# Tuning a nanobody against an archease domain-containing protein

The target was an archease domain-containing protein from Planctomycetota.

Target sequence: MTPNVYRFEFERSVPIEEAEMSLHLALFAVEGLFGEARVRLDASYHVVEPCSAIVVDATTEVGAAVVRVFTSLLLHEFGGDGFSVRRAEPAPPAAVEGKAA

Starting nanobody, numbered sequentially rather than by an antibody scheme: QVQLVESGGGLVQPGGSLRLSCVDSRSSFGISAHNWYRQAPGKERELVAALILGVRAFYADSVKGRFTISRDNAKNTVYLQMRDLKPEDTAVYYCNLRIFLSGGENPWGQGTQVTVSS

Predicted starting complex, target first:
């Protein structure tokens, strides 16, 4: 399976912890579609606080759904000028504890 | 007008426990999160715990496993149960309400002091 990772970078006007709250709302919504067990197994992310970024693993269909819901929430909450998103090279080997790089 | 009132702070020894309360008298519409932040002297305010829709909790790494956020809907109260307290937890703790998908305000409480000291 080829990794598929999305990097969200946030402008200074968007506190990273508020973006993370929106990600958890997205995770909860996706649980309604796939069930809690699948989201726990197939979705992951980590926060890169020095860079004000969140990296989301979209390798699975569950992870891809999380990226789509998260993007929609970010657009509505912070506007298109509040963040940028790109597909990134495969995840860094230091798969961190989900809160630091 | 939404008002959030914190209580339950105080002085406690290392290893002790406290339960903070936040009464939310009016915020019932919209998709929301109740949050606890803290601010120690000379430090930036940091998120400690968030409770999305009253059901999904997540925590700062520094408190994970020691703190639990919960809500009692009958009392309109959000709790932060703090266990195994450390001197590093000394701060003013603030309750905050966030309403998602709204351009509106995020109400804050006045804060409650927690001091962990022998």
């Amino acid at each position: 399976m080829t990794p598929n990772v999305y990097r969200f970078e946030f402008e200074r006007s968007v506190p990273i912890e508020e973006a993370e709250m929106s990600l958890h709302l997205a995770l909860f919504a996706v649980e309604g579609l796939f069930g809690e067990a699948r989201v726990r197994l197939d979705a992951s992310y980590h926060v890169v606080e020095p860079c004000s970024a969140i990296v989301v693993d979209a390798t699975t269909e569950v992870g891809a759904a999380v990226v789509r819901v998260f993007t929609s929430l970010l657009l509505h909450e912070f506007g298109g000028d509040g963040f940028s998103v790109r597909r990134a090279e495969p995840a860094p080997p230091a798969a961190v504890e989900g809160k630091a790089a | 007008q939404v008002q959030l009132v914190e209580s339950g702070g105080g002085l406690v020894q290392p290893g002790g426990s406290l339960r903070l309360s936040c009464v939310d008298s009016r915020s019932s519409f919209g998709i929301s999160a109740h949050n606890w932040y803290r601010q120690a002297p000379g430090k930036e305010r940091e998120l400690v715990a968030a409770l999305i829709l009253g059901v999904r909790a997540f925590y700062a790494d520094s408190v994970k496993g020691r703190f639990t956020i919960s809500r009692d809907n009958a009392k309109n109260t959000v709790y932060l149960q703090m266990r195994d307290l450390k001197p590093e937890d000394t701060a003013v703790y603030y309750c905050n309400l966030r309403i998602f998908l709204s351009g509106g305000e995020n109400p804050w409480g006045q804060g409650t002091q927690v001091t962990v000291s022998s």

All structures and binding effects here were computed, not measured.

Mutant 1. R56H/F100Y changed two of the binder's loops. Arg56 in CDR2 had hydrogen-bonded to target His24, leaned on Leu27 and formed a salt bridge with Glu31, while Phe100 in CDR3 had rested against target Met21, Leu25 and Glu77. The predicted effect on binding was strongly unfavorable, so the starting design remained the template, the best design so far. No reliable pose emerged, and the two swaps could not be judged separately.

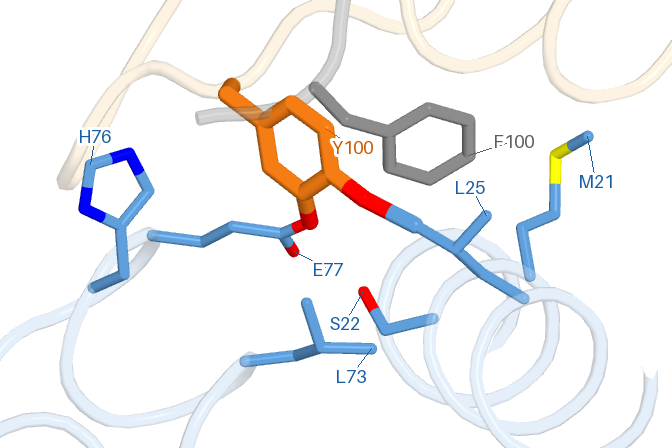
F100Y near target Met21, Leu25 and Glu77, with the old side chain in gray, the new one in orange and target residues in blue. The close-ups each come from a single predicted structure, whose polar contacts are dashed; the discussion ignores those that don't recur across predictions.

Mutant 2. F58P replaced a CDR2 ring that lay across target Glu20, Met21 and His24. This variant was expected to bind less tightly than the template. Proline reached only His24. Binder Ile52 also picked up that histidine, but this apparently did not make up for the lost coverage of Glu20 and Met21.

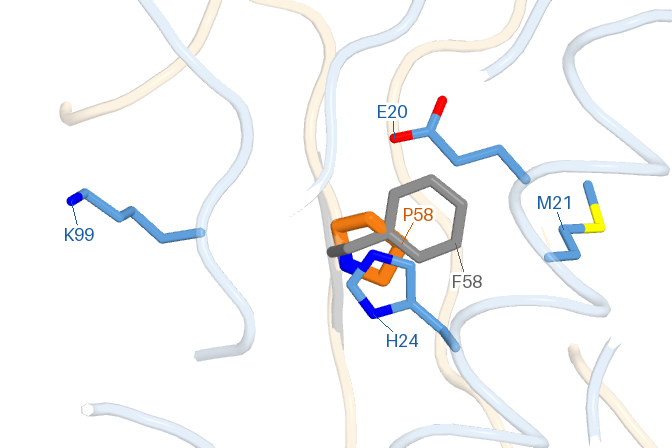
F58P with target Glu20, Met21 and His24.

Mutant 3. F100Q put an amide in place of the ring that touched target Met21, Leu25 and Glu77. Under this swap, predicted affinity dropped sharply. The binder could not be placed with confidence, but a polar, flexible glutamine is probably a poor partner for methionine and leucine.

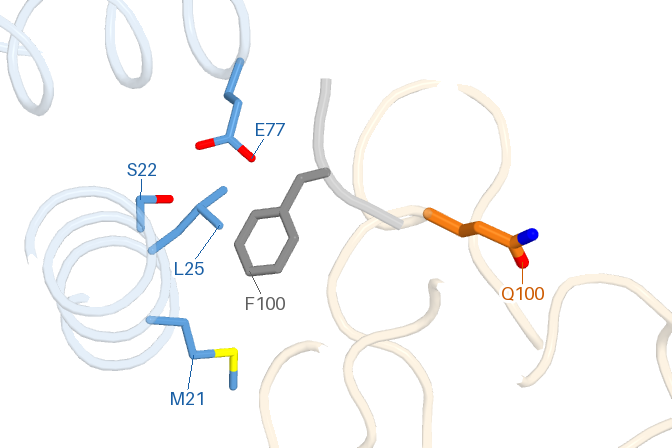
F100Q laid onto the template's pose, beside target Met21, Ser22, Leu25 and Glu77.

Mutant 4. F58L/R98V altered Phe58, which covered target Glu20, Met21 and His24, along with Arg98 in CDR3. That arginine had hydrogen-bonded to the target's Glu18 backbone and Ser22, and formed a salt bridge with Glu77. The computed consequence was much weaker binding, with no dependable pose. Valine's side chain can make none of those polar bonds, which may explain part of the loss.

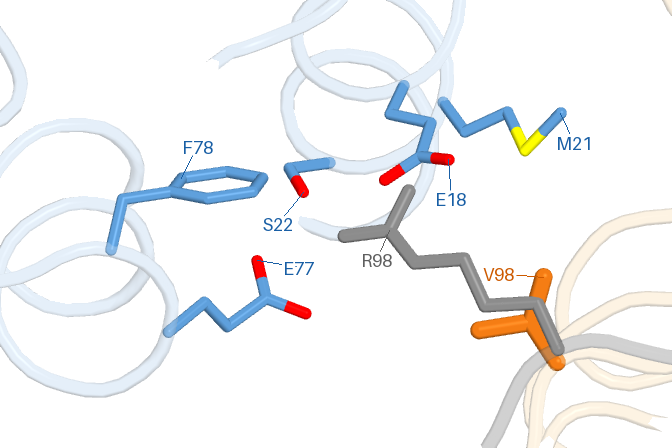
R98V overlaid on the template's pose, with target Glu18, Ser22 and Glu77.

Mutant 5. F100Y, now on its own, added a hydroxyl to the ring facing target Met21, Leu25 and Glu77. With that small modification, modelled affinity fell steeply. The placement was too uncertain to read contacts from. Together with F100Q, the result suggested that this spot tolerates little polarity, even when the ring is kept.

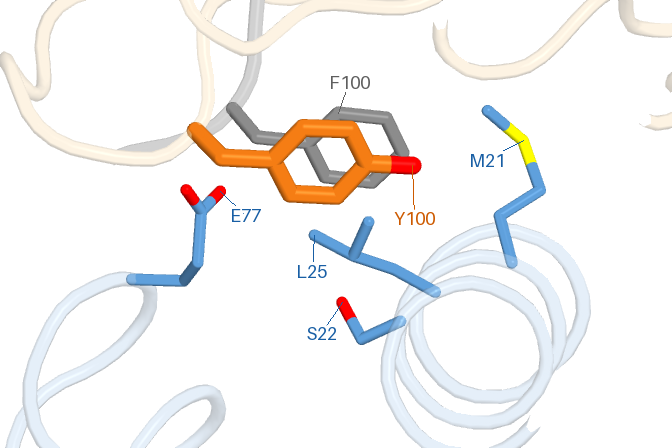
F100Y among target Met21, Ser22, Leu25 and Glu77.

Mutant 6. R98V alone removed the arginine that bonded to target Glu18, Ser22 and Glu77. The prediction for binding was unfavorable. Valine rested against target Glu18 and Met21, and the binder shifted: its Arg56 lost hold of target His24, and its Glu44 came near the like-charged target Glu49. A new hydrogen bond from binder Tyr37 to target Glu20 seemed too little to offset this.

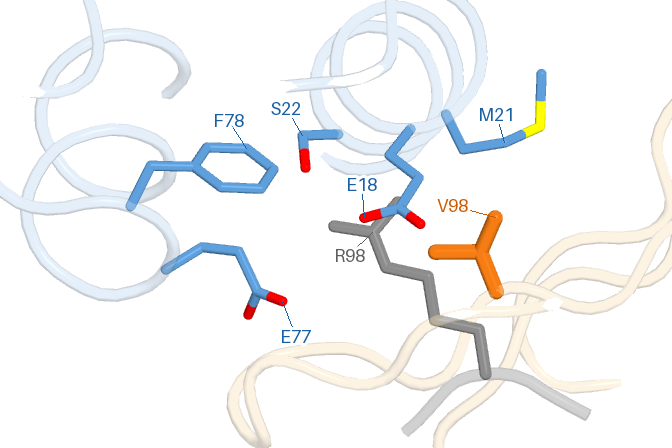
R98V with target Glu18, Met21, Ser22 and Glu77.

Mutant 7. R56Q shortened and neutralized the CDR2 side chain that engaged target His24, Leu27 and Glu31. The variant was predicted to bind far less tightly than the template. No trustworthy pose was found. Glutamine can still hydrogen-bond, so the likely missing ingredients were arginine's reach and its charge pairing with Glu31.

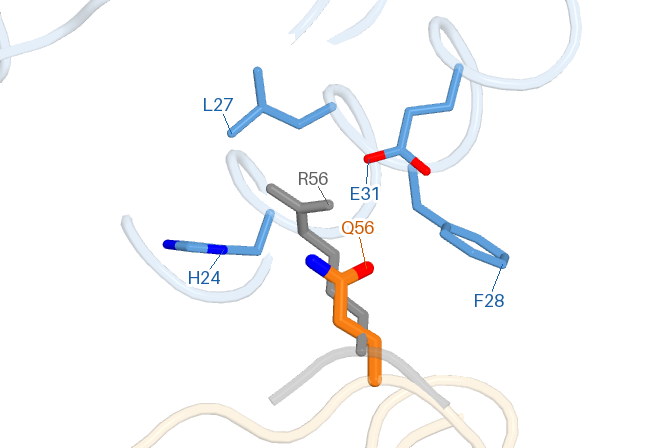
R56Q beside target His24, Leu27, Phe28 and Glu31.

Mutant 8. A57T enlarged a CDR2 residue that had no consistent contact with the target. Under this swap, computed affinity went down. Threonine likewise made no lasting contact, and the only gain was binder Ile52 meeting target His24. The contacts did not explain the decline.

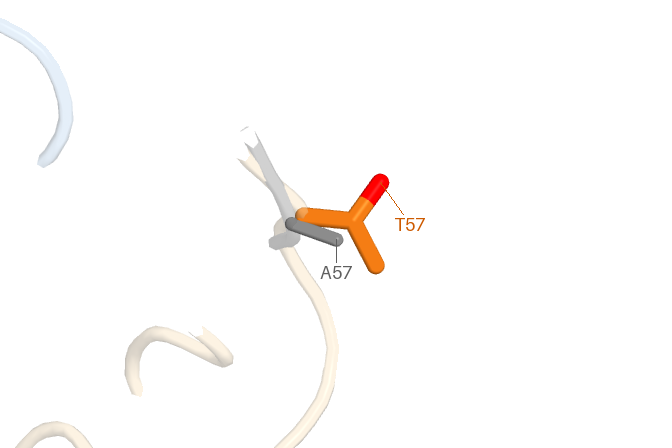
A57T, with no target residue near enough to be drawn.

Mutant 9. F58I exchanged the ring over target Glu20, Met21 and His24 for a branched aliphatic side chain. Predicted binding improved as a result, and this mutant became the template. Isoleucine kept those partners, as proline had not, and binder Ile52 gained target His24. In CDR3, Phe100 lost its contact with target Glu77, and Leu101 its backbone hydrogen bond to that residue. A compact hydrophobe may simply have fitted this face of the target helix better.

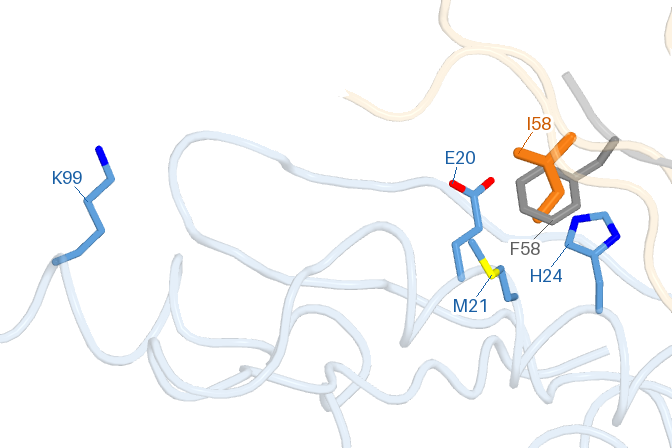
F58I against target Glu20, Met21 and His24.

Mutant 10. R98Y/L101I changed two CDR3 residues. Arg98 had bonded to target Glu18, Ser22 and Glu77, while Leu101 touched target Leu73, His76 and Glu77, with a backbone hydrogen bond to His76. Through these swaps, modelled affinity fell a long way. Tyr98 lay against target Glu18 and hydrogen-bonded to Glu77, but Ile101 only grazed Glu77. Isoleucine branches close to the backbone and may have been the wrong shape to reach Leu73 and His76, though the lost salt bridge could also have mattered.

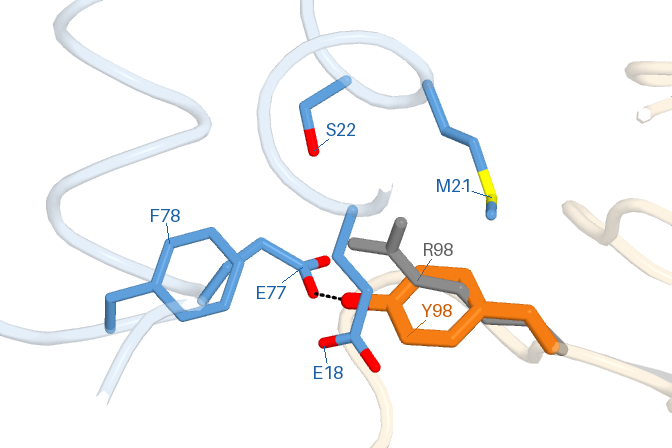
R98Y near target Glu18, Ser22 and Glu77.

Mutant 11. L53I/L101F replaced a CDR2 leucine lying on target Leu25 and Phe28, and the CDR3 leucine on target Leu73, His76 and Glu77. The computed verdict was favorable, and both swaps entered the template. Ile53 kept the same partners. Phe101 spanned target Leu25, Leu73 and His76, with its backbone hydrogen-bonded to Glu77, and binder Ile52 gained target Met21. The larger ring plausibly helped by bridging two helical stretches of the target, but neither swap was tested alone.

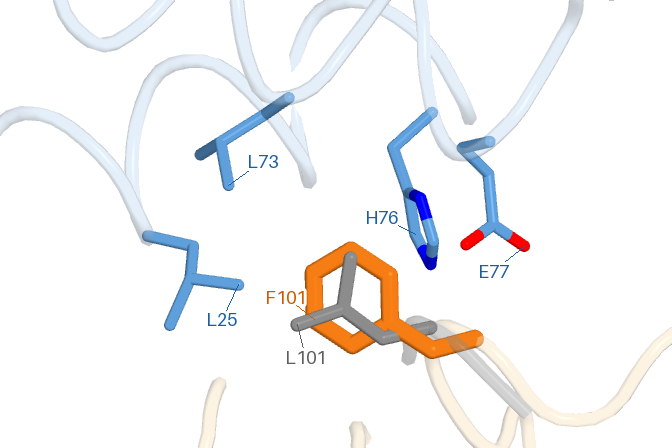
L101F with target Leu25, Leu73, His76 and Glu77.

Mutant 12. I31V/N35Y lay in CDR1, where Ile31 touched target Leu25 and Asn35 touched target Met21. The variant was expected to bind much more weakly than the template. Both new residues kept those partners, and binder Phe100 regained target Glu77, so the contacts offered no clear reason. Crowding by the bulky tyrosine or looser packing by valine was possible.

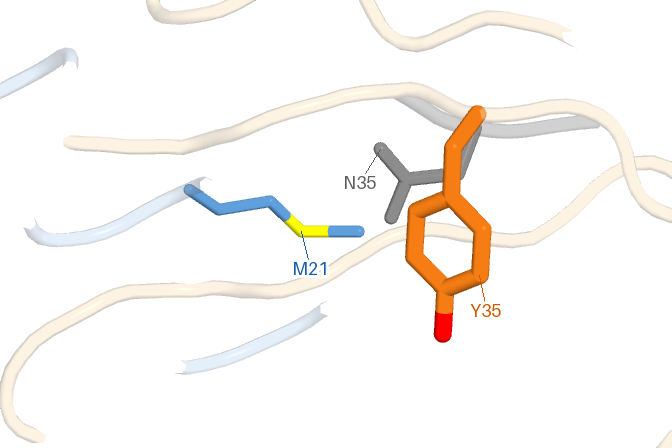
N35Y next to target Met21.

Mutant 13. I53W/I58S enlarged the CDR2 residue on target Leu25 and Phe28 and shrank the one on target Glu20, Met21 and His24. Under this pair, predicted affinity dropped heavily. Trp53 found no new partners, Ser58 held only target His24, and binder Ala50 and Phe101 lost target Met21 and Leu25, respectively. Serine left the same gap as proline had, making it a suspect, although tryptophan's bulk may have contributed.

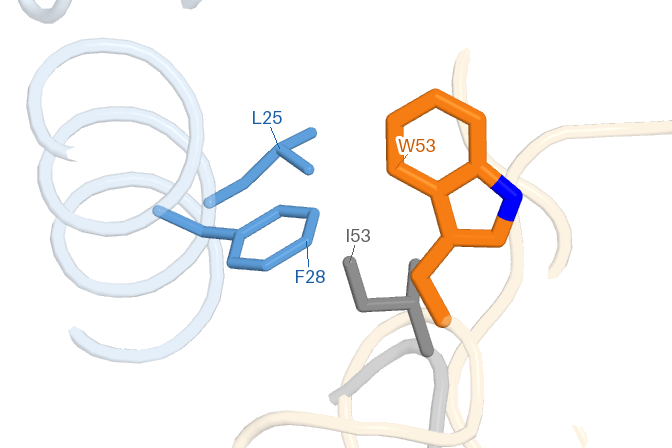
I53W beside target Leu25 and Phe28.

Mutant 14. I58H/R98N replaced the isoleucine covering target Glu20, Met21 and His24, and the arginine bonded to target Glu18, Ser22 and Glu77. The modelled consequence was far poorer binding, and the pose was uncertain. Histidine may have been too polar a cover for Met21, and asparagine too short to reach Glu77.

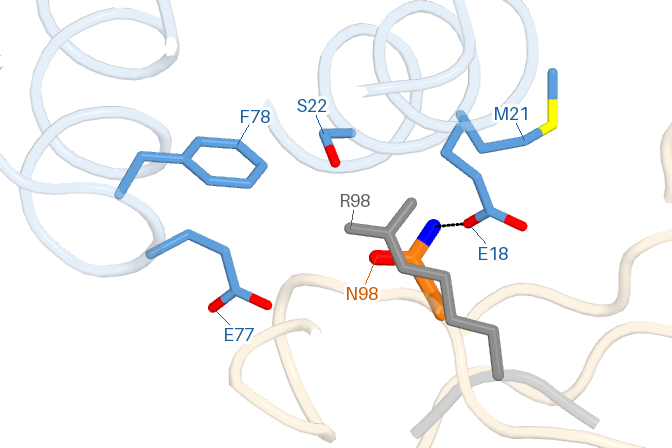
R98N with target Glu18, Met21, Ser22 and Glu77.

Mutant 15. I52T/R98K altered Ile52 in CDR2, which by now sat against target Met21, His24 and Leu25, and again Arg98, the partner of target Glu18, Ser22 and Glu77. With these changes, computed affinity fell drastically. No convincing complex emerged. Threonine offers less hydrophobic surface, and lysine keeps the charge without arginine's broad hydrogen-bonding head, so either could have been costly.

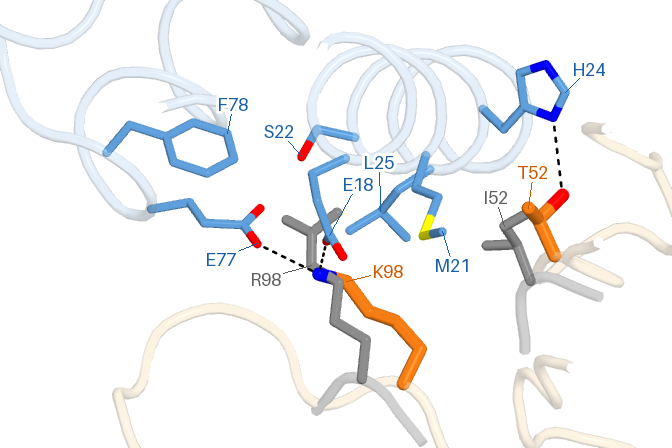
R98K and I52T near target Glu18, Met21, His24, Leu25 and Glu77.

Mutant 16. A57T/R98Y combined two swaps seen earlier. Ala57 only brushed target His24, while Arg98 still bonded to target Glu18, Ser22 and Glu77. The predicted effect was favorable, and the pair was carried into the template. Tyr98 lay against target Glu18, Met21 and Glu77 and hydrogen-bonded to the last, while Thr57 just skimmed target His24 and Ala101. Binder Ala50 lost target Met21, and binder Phe101 lost target Leu25. Tyrosine's contact with Met21, absent in mutant 10, may have compensated for the salt bridge. Each swap had previously appeared in a losing mutant, so their value probably depended on the surrounding residues.

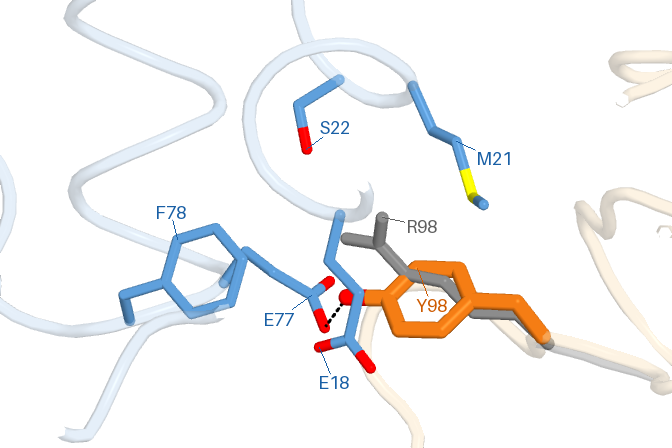
R98Y among target Glu18, Met21, Ser22 and Glu77.

Mutant 17. I52A/F101R trimmed the isoleucine on target Met21, His24 and Leu25, and put a charge in place of the ring on target His76 and Glu77. This variant was predicted to bind far more weakly than the template. Its pose could not be settled. Both swaps removed hydrophobic bulk, and any attraction between the new arginine and Glu77 apparently fell short of replacing it.

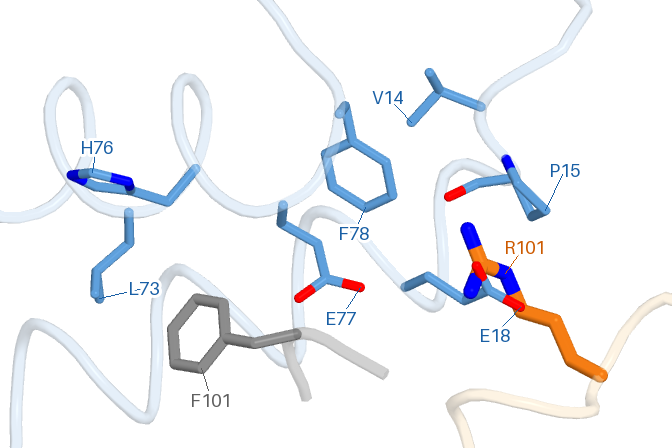
F101R laid onto the template's pose, with target Glu18, Leu73, His76 and Glu77.

Mutant 18. A33T enlarged a CDR1 residue in only glancing contact with target Met21. Under this swap, predicted affinity held about steady, and the template was kept. Threonine also did no more than graze Met21. Binder Tyr37 gained target Glu17, while binder Ile31 and Ile52 lost target Leu25 and binder Phe100 lost target Ser22, with little apparent net effect.

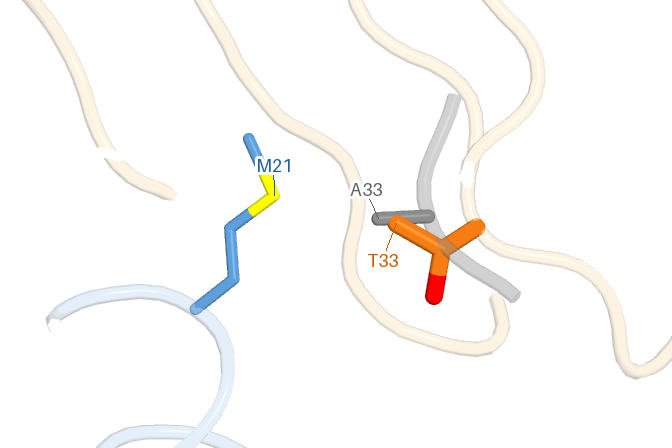
A33T beside target Met21.

The best design overall was mutant 16, which carried L53I/A57T/F58I/R98Y/L101F. It was predicted to bind far better than the starting nanobody, and its interface was modelled with confidence.

Final sequence: QVQLVESGGGLVQPGGSLRLSCVDSRSSFGISAHNWYRQAPGKERELVAALIIGVRTIYADSVKGRFTISRDNAKNTVYLQMRDLKPEDTAVYYCNLYIFFSGGENPWGQGTQVTVSS

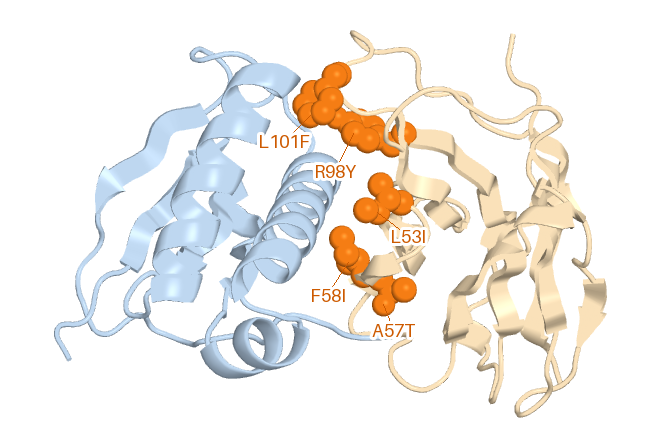
The final complex, with the target in pale blue, the binder in pale orange and the side chains that differ from the start as orange spheres.

So what does this target want from a binder? The predictions favored hydrophobic cover over the helical face bearing target Met21, His24, Leu25 and Phe28, with polar bonds to the glutamates at its edges. In CDR2, that meant binder Ile52, Ile53, Val55 and Ile58 for packing, and Arg56 to engage target His24 and Glu31. Position 58 did best with a branched hydrophobe still large enough to reach target Glu20 and Met21.

In CDR3, the predictions favored phenylalanine at 100, over target Met21 and Leu25, and a long side chain at 98 able to bond to target Glu77. Arginine served there, as did tyrosine in a design that also had Ile53, Thr57 and Phe101. Phenylalanine at 101, against target His76 and Glu77, belonged to the best combination, though its own contribution was never isolated.

The clearest things to avoid were added polarity at binder position 100, glutamine for Arg56, valine at 98 and proline at 58. With less certainty, since they came in paired swaps, the predictions also disfavored smaller residues at 52, polar ones at 58, asparagine or lysine at 98, isoleucine or arginine at 101, and large aromatics at 35 or 53.